Interviewer: What is the target?

Designer: A ribosomal protein of the L7Ae/L30e/S12e/Gadd45 family from Negativibacillus, possibly just one domain of it. Our binder is an 81-residue minibinder.

Interviewer: The target sequence is: MSSQQQISLLSLARRAGKLVLGFDRVAEALRDGKGKGVFCTADLSEKSRKELSFTAQKYGMQPVVLAVTMDQVQHACGKRSGVIALCDEGFSKKLSQLSQLPQDPVS

The starting binder is: MSKEEARRRMEEIFERAKISEKEREALRKDFEKMPEEEAVIIMDIATDKVEKEEREPGKPNATEALVAYLRALLKAARRNQ

Computed backbone of the complex, before any changes:
């Protein structure tokens, strides 16, 4: 449920022109002051997570880990990426809230 | 929240921003075309923006910015492909 809501939000943000995908583009968005929130997929490698965290910290941000995978991002947004920025405070806050929802326990 | 509750919140924003009836009709058309899940996301974001603006002194063009933001979100959701 929450992962579907995250995907729907990302798809909507892309159509609104507020979605940035890919490490280099995300880093540029943060440098330019356009990135309002930084996120990564659940399947982003540890190495890439460390690189993203280091880059985001320069701009006072910490990446939020999503429940979705790179394949789900590709299906919803047209590009496979584990590194995401949102260039809108409203989308960023909402996605962060959705990522904090309790996940179903494995049972 | 349901799409029905999201619609009610949209109408509250219309009243708050004193949007003309012609513009309200256009925005209603865009709202009704979108799936419930997207409508809920949009209105949750827009409601939070309204509440934040109520806590701050009026900014120049704040009402215009809110309407423009809502219009852009509704239009973006309409273009599903």
């Amino acid at each position: 449920m929450s992962s579907q809501q995250q995907i729907s939000l990302l798809s909507l943000a892309r159509r609104a022109g507020k979605l940035v995908l890919g490490f280099d583009r995300v880093a540029e968005a943060l440098r330019d002051g356009k990135g309002k929130g930084v996120f990564c997929t659940a399947d982003l490698s540890e190495k890439s997570r460390k690189e993203l965290s280091f880059t985001a910290q320069k701009y006072g941000m910490q990446p939020v880990v999503l429940a979705v995978t790179m394949d789900q991002v590709q299906h919803a947004c047209g590009k496979r990426s584990g590194v995401i920025a949102l260039c809108d405070e409203g989308f960023s806050k909402k996605l962060s809230q959705l990522s904090q929802l309790p996940q179903d326990p494995v049972s | 929240m349901s799409k029905e509750e999201a619609r009610r919140r949209m109408e509250e924003i219309f009243e708050r921003a004193k949007i003309s009836e012609k513009e309200r009709e256009a925005l209603r058309k865009d709202f009704e075309k979108m799936p419930e899940e997207e409508a809920v996301i949009i209105m949750d974001i827009a409601t939070d923006k309204v509440e934040k603006e109520e806590r701050e002194p009026g900014k120049p063009n704040a009402t215009e910015a809110l309407v423009a933001y809502l219009r852009a979100l509704l239009k973006a959701a309409r273009r599903n492909q």

Where do they meet?

Designer: The site is mostly helical. One stretch of the target supplies Gln4, Gln5, Ser8, Leu9, Leu12, Arg15 and Ala16. Another supplies the loop residue Asp88, then Glu89, Gly90, Phe91, Lys93 and Lys94. The binder faces them with helices 3 and 4. All structures and outcomes here are computed by a prediction model, with nothing measured in a lab.

Interviewer: Each design changes the best binder so far, the template. What does isoleucine 41 to threonine do?

Designer: It is predicted to weaken binding. In helix 3, Ile41 rests against the target's Ser8 and Leu9, whereas Thr41 meets Leu12 instead. The binder's Asp44 also stops packing against target Lys94. A smaller, more polar side chain probably covers this leucine-rich surface less well.

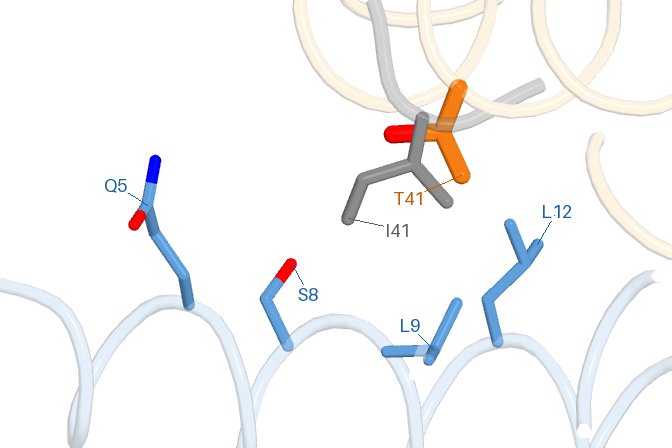
Isoleucine 41 to threonine near Ser8, Leu9 and Leu12, with the old side chain gray, the new one orange and target residues blue. In every panel, a dashed line is a polar contact in that particular model; the text goes by what most predictions agree on, which may be fewer bonds.

Interviewer: What about glutamate 38 to methionine, alanine 77 to leucine and asparagine 80 to arginine together?

Designer: A large predicted loss. All three original residues engage the target's Arg15: Glu38 by a salt bridge, Ala77 by a backbone hydrogen bond and Asn80 by a hydrogen bond. Afterwards the model cannot place the binder reliably. Removing a negative charge while adding bulk and a positive charge near an arginine may be responsible, but no single change can be blamed.

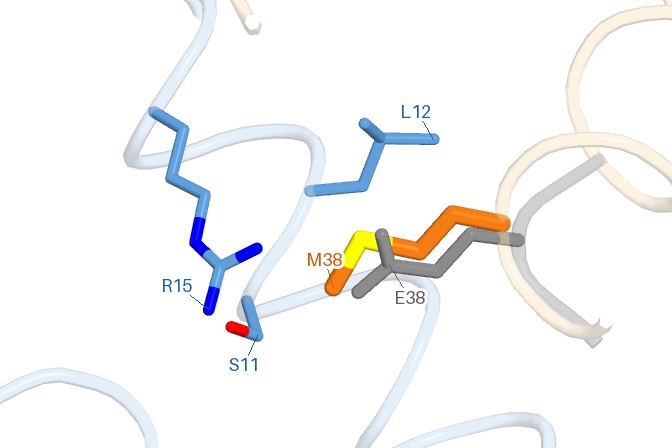
Glutamate 38 to methionine, with target Ser11, Leu12 and Arg15.

Interviewer: And glutamate 37 to isoleucine?

Designer: This design outperforms the template in silico and replaces it. Glu37, in helix 3, touches and hydrogen-bonds to the target's Ser8. Ile37 gives up the bond but lies against Gln4, Gln5 and Ser8. Broader packing seems worth more here than an exposed hydrogen bond, for which water competes.

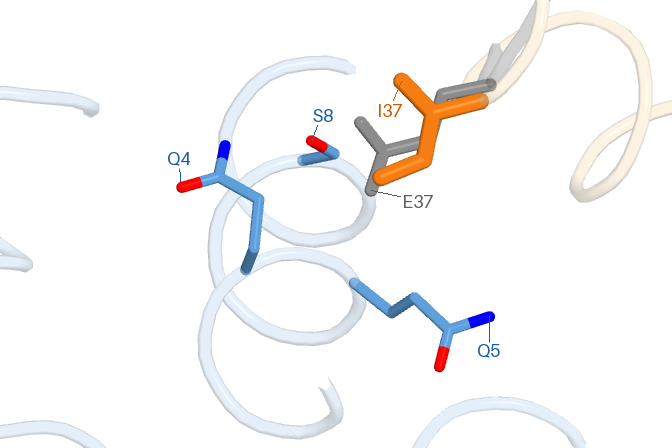
Glutamate 37 to isoleucine, with target Gln4, Gln5 and Ser8.

Interviewer: Take glutamate 38 to glutamine, aspartate 48 to threonine and lysine 52 to valine.

Designer: The binder is much less likely to bind, by the model. These helix 3 residues lose their salt bridges to the target's Arg15, Lys93 and Glu89 respectively, and the neutral replacements only graze the surface. Binder Ala77 also loses its backbone bond to Arg15. Charge pairing appears to matter collectively, though this design cannot say which pair matters most.

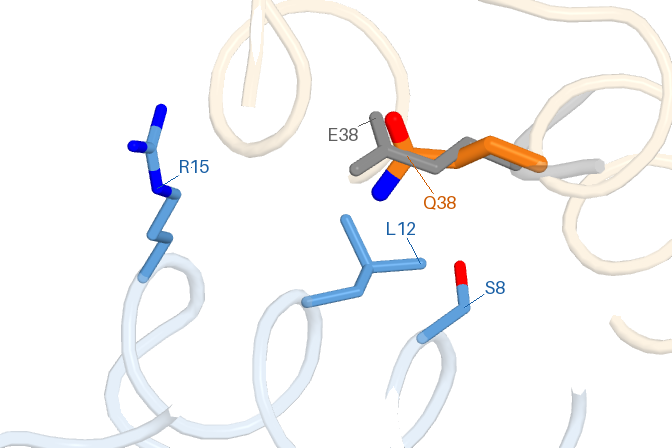
Glutamate 38 to glutamine, with target Ser8, Leu12 and Arg15.

Interviewer: What if the charge stays, with glutamate 38 to aspartate?

Designer: That gives a predicted loss. Aspartate is one carbon shorter and apparently cannot reach the target's Arg15, so it settles against Leu12. A hydrogen bond that the template's Arg79 makes to the Arg15 backbone also disappears.

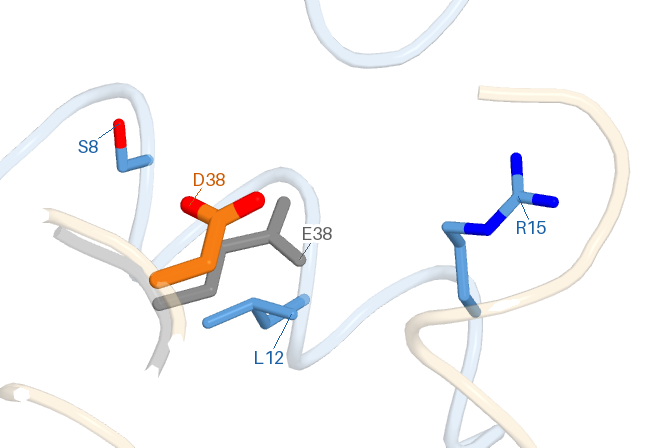
Glutamate 38 to aspartate, with target Ser8, Leu12 and Arg15.

Interviewer: How do aspartate 48 to glutamate, tyrosine 69 to leucine and alanine 77 to methionine fare?

Designer: Together they underperform in silico. Glu48 keeps the salt bridge to the target's Lys93, and Met77 leans on Arg15 in place of the backbone bond. In helix 4, Tyr69 packs against and hydrogen-bonds to target Asp88, while Leu69 merely brushes Phe91. Binder Lys49 gains a salt bridge to Asp88, but Ala76 leaves target Ala16 and Arg79 loses its bond to Arg15. The tyrosine is a plausible cause, though it isn't isolated.

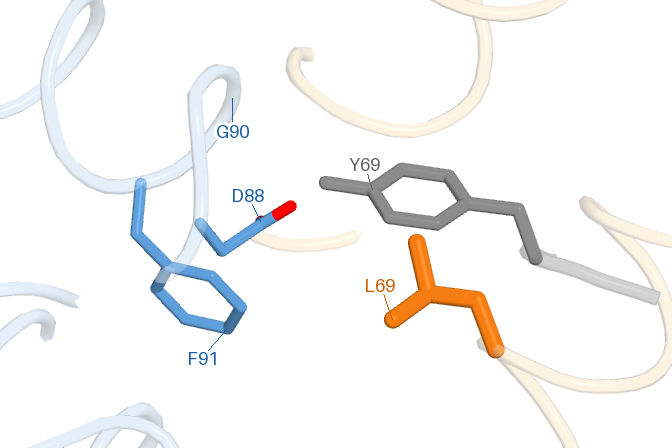
Tyrosine 69 to leucine, with target Asp88, Gly90 and Phe91.

Interviewer: What happens with leucine 73 to threonine?

Designer: Binding is predicted to weaken. Both side chains reach from helix 4 to the target's Phe91, but with threonine the binder's Tyr69 loses its hold on Asp88, and Arg79 its bond to Arg15. Leucine's larger hydrophobic surface may seat the helix so that those contacts can form.

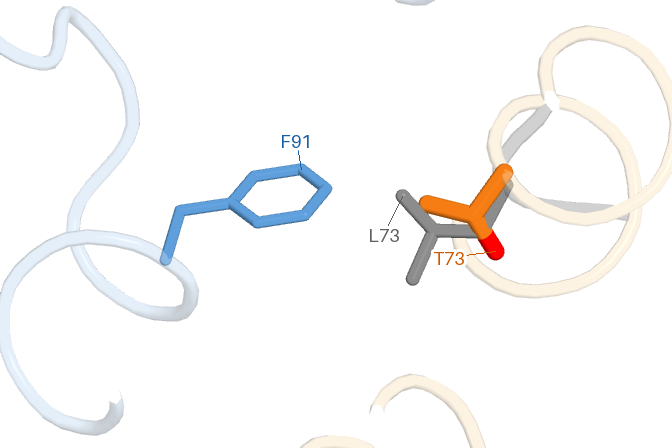
Leucine 73 to threonine, with target Phe91.

Interviewer: And aspartate 48 to alanine?

Designer: The prediction is essentially unchanged, so the template stays. Asp48 packs and forms a salt bridge with the target's Lys93, whereas Ala48 has no lasting contact. That pair looks dispensable on its own, perhaps because water solvates both charges well and alanine suits a helix.

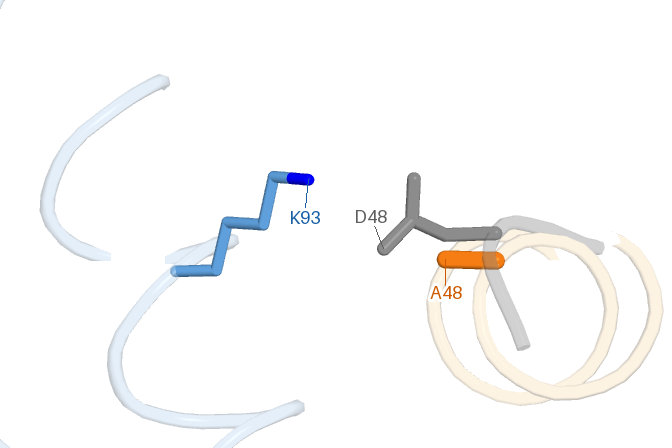
Aspartate 48 to alanine, with target Lys93.

Interviewer: What does tyrosine 69 to glutamine show?

Designer: A predicted loss. Gln69 still hydrogen-bonds to the target's Asp88 but no longer packs against it. This suggests that the ring contributes as well as the hydroxyl group.

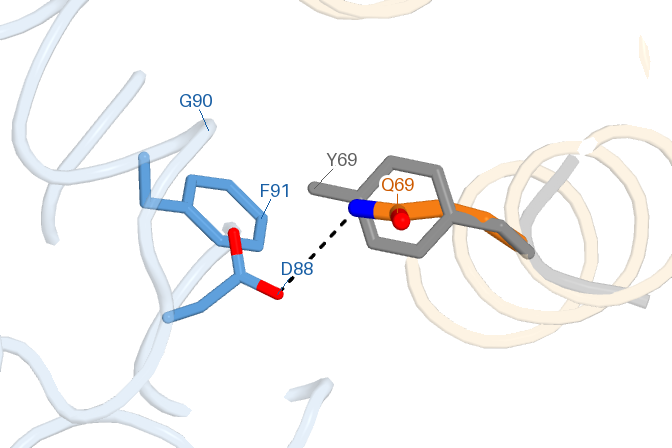
Tyrosine 69 to glutamine, with target Asp88, Gly90 and Phe91.

Interviewer: What about methionine 1 to glutamine?

Designer: The design is more likely to bind, by the model, and becomes the template. Neither residue, at the binder's very start, keeps any contact with the target, so the interface offers no explanation.

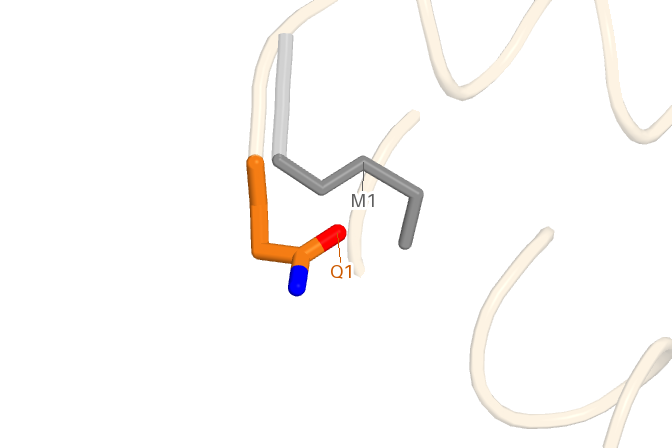
Methionine 1 to glutamine, with no target residue close enough to draw.

Interviewer: And alanine 77 to glycine?

Designer: It performs about the same in silico and is not kept. The backbone bond from Ala77, in helix 4, to the target's Arg15 gives way to faint contact with Leu12 and Arg15. That bond does not seem essential.

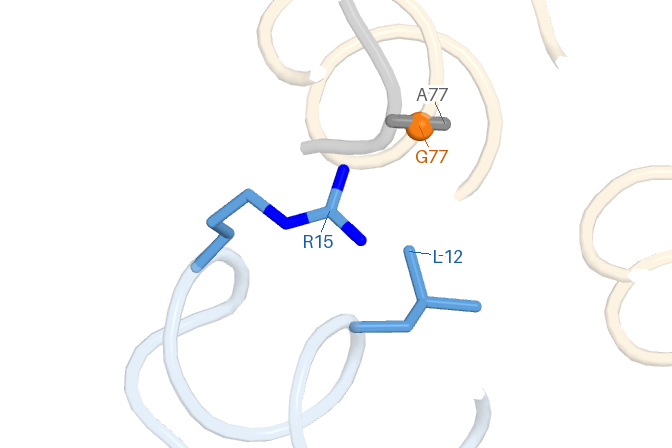
Alanine 77 to glycine, with target Leu12 and Arg15.

Interviewer: Suppose alanine 77 to glycine comes with glutamate 53 to leucine and glutamate 56 to lysine.

Designer: That is a predicted gain, and all three enter the template. Gly77 again only skims the target's Leu12 and Arg15. Binder positions 53, in helix 3, and 56, in a loop, have no stable target contact before or after. Since glycine alone makes little difference, the other changes or the combination probably account for the gain, but the contacts don't show how.

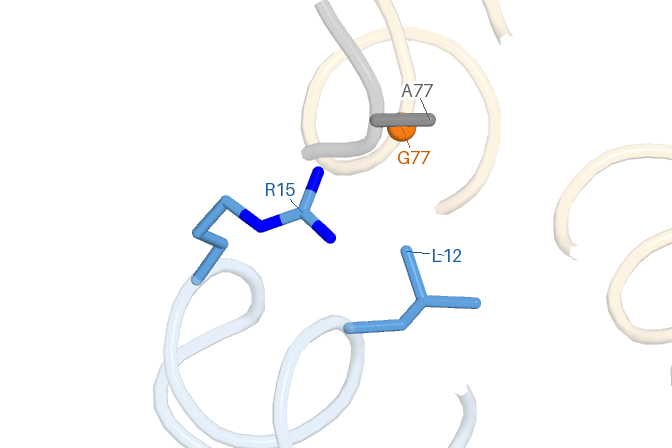
Alanine 77 to glycine in the combined design, with target Leu12 and Arg15.

Interviewer: How does isoleucine 45 to tryptophan do?

Designer: It underperforms badly in silico. Ile45, in helix 3, fits against the target's Gly90, Phe91 and Lys94. Trp45 adds a hydrogen bond to Asp88 but loses Lys94. Elsewhere, binder Ile37 and Tyr69 stop packing against Ser8 and Asp88 respectively, and binder Lys52 comes near the similarly charged Lys93. The big ring probably shifts the whole interface.

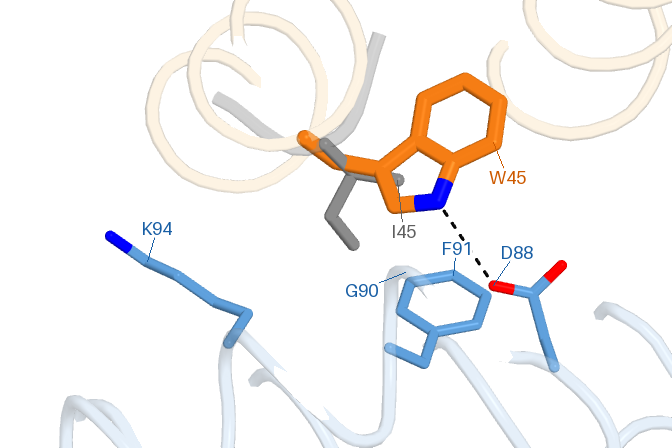
Isoleucine 45 to tryptophan, with target Asp88, Gly90, Phe91 and Lys94.

Interviewer: Consider isoleucine 42 to methionine, aspartate 44 to phenylalanine and lysine 52 to arginine.

Designer: These helix 3 changes are predicted to weaken binding greatly. Met42 contacts the target's Leu12, as isoleucine does. Phe44 still touches Lys94 but cannot form aspartate's salt bridge. Arg52 keeps the bridge to Glu89 and adds packing, yet brings its positive charge near Lys93. A poorer charge match is plausible, though the three effects cannot be separated.

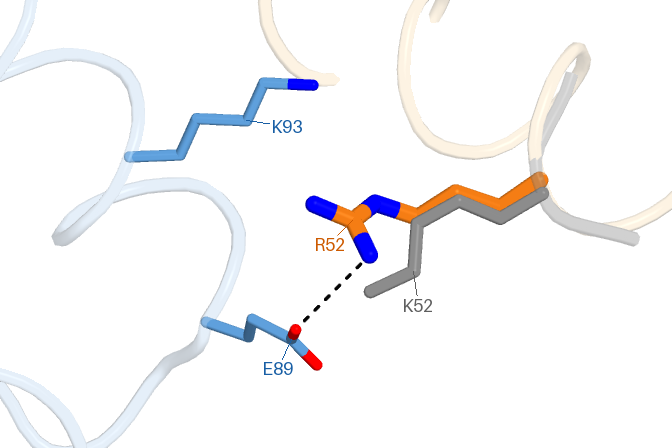
Lysine 52 to arginine, with target Glu89 and Lys93.

Interviewer: What about leucine 73 to tyrosine?

Designer: The model shows a large predicted loss. Tyr73 keeps the target's Phe91, reaches Ala16 and hydrogen-bonds to Asp88. But binder Tyr69 loses its own bond to Asp88, Lys52 its bridge to Glu89, and Asp48 its packing against Lys93. The new contacts seem to displace existing ones. Given the threonine result, this spot appears to suit a medium-sized hydrophobic residue.

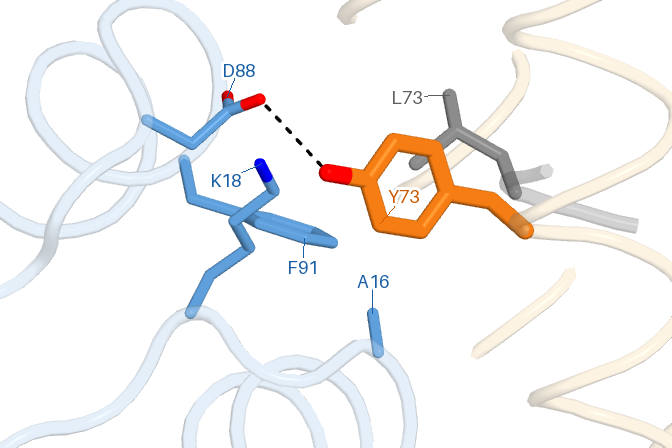
Leucine 73 to tyrosine, with target Ala16, Asp88 and Phe91.

Interviewer: And glutamate 38 to aspartate, combined with threonine 63 to arginine and leucine 70 to isoleucine?

Designer: This is predicted to strengthen binding, and it becomes the template. Asp38 again trades the salt bridge with the target's Arg15 for contact with Leu12. Binder positions 63 and 70, in helix 4, make no steady target contact either way. Aspartate alone underperforms on an earlier template, so its effect may depend on context, or the other changes may outweigh it. The contacts leave this unexplained.

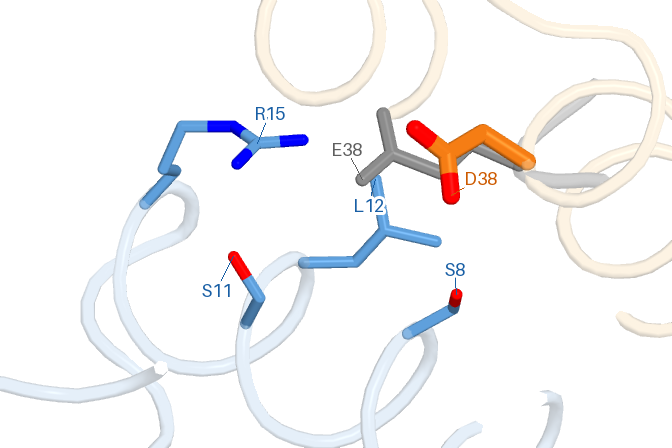
Glutamate 38 to aspartate in the combined design, with target Ser8, Leu12 and Arg15.

Interviewer: What comes of isoleucine 42 to methionine, aspartate 48 to glycine and alanine 76 to valine?

Designer: The design is far less likely to bind, by the model. Met42 touches the target's Phe91 as well as Leu12, Gly48 lets go of Lys93, and Val76 keeps alanine's contacts with Arg15 and Ala16. Since alanine is tolerated at 48, the lost salt bridge is an unconvincing explanation. Glycine may loosen the helix, or the other replacements may fit poorly.

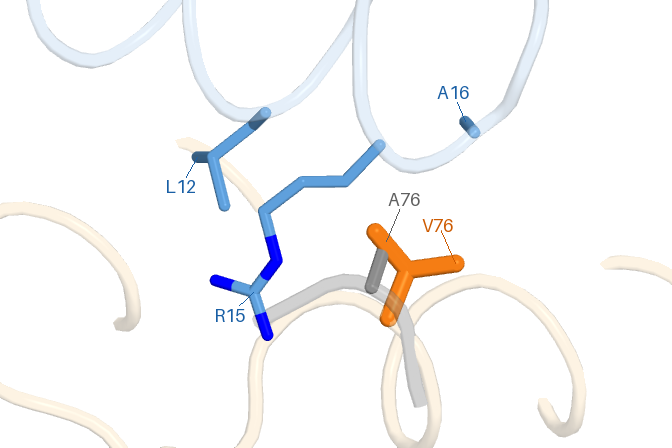
Alanine 76 to valine, with target Leu12, Arg15 and Ala16.

Interviewer: Which design is best overall?

Designer: The template carrying Gln1, Ile37, Asp38, Leu53, Lys56, Arg63, Ile70 and Gly77. It far outperforms the start in silico, with a confidently modelled interface.

Its sequence is: QSKEEARRRMEEIFERAKISEKEREALRKDFEKMPEIDAVIIMDIATDKVEKLERKPGKPNAREALVAYIRALLKAGRRNQ

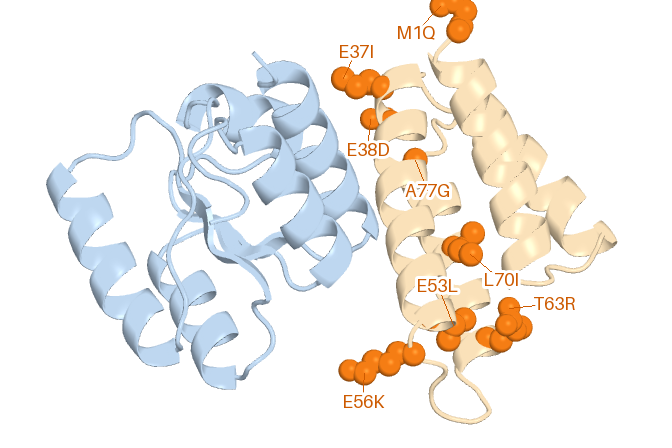
The final complex, with the target pale blue, the binder pale orange and side chains that differ from the start as orange spheres.

Interviewer: So what does this target want from a binder?

Designer: The predictions favor an aliphatic core: Ile37 against the target's Gln4, Gln5 and Ser8, Ile41 and Ile42 over its leucine patch, and Ile45 and Leu73 on Phe91. Around that, they favor Tyr69 packing and bonding to Asp88. The best design also keeps a small Ala76 by Arg15 and Ala16, Asp44 paired with Lys94, and Lys52 with Glu89, though none is changed alone. Position 38 stays acidic, its best length possibly depending on context, while the salt bridge at 48 looks optional. The predictions argue against threonine at 41 or 73, bulky aromatics at 45 or 73, and removing several charge pairs at once.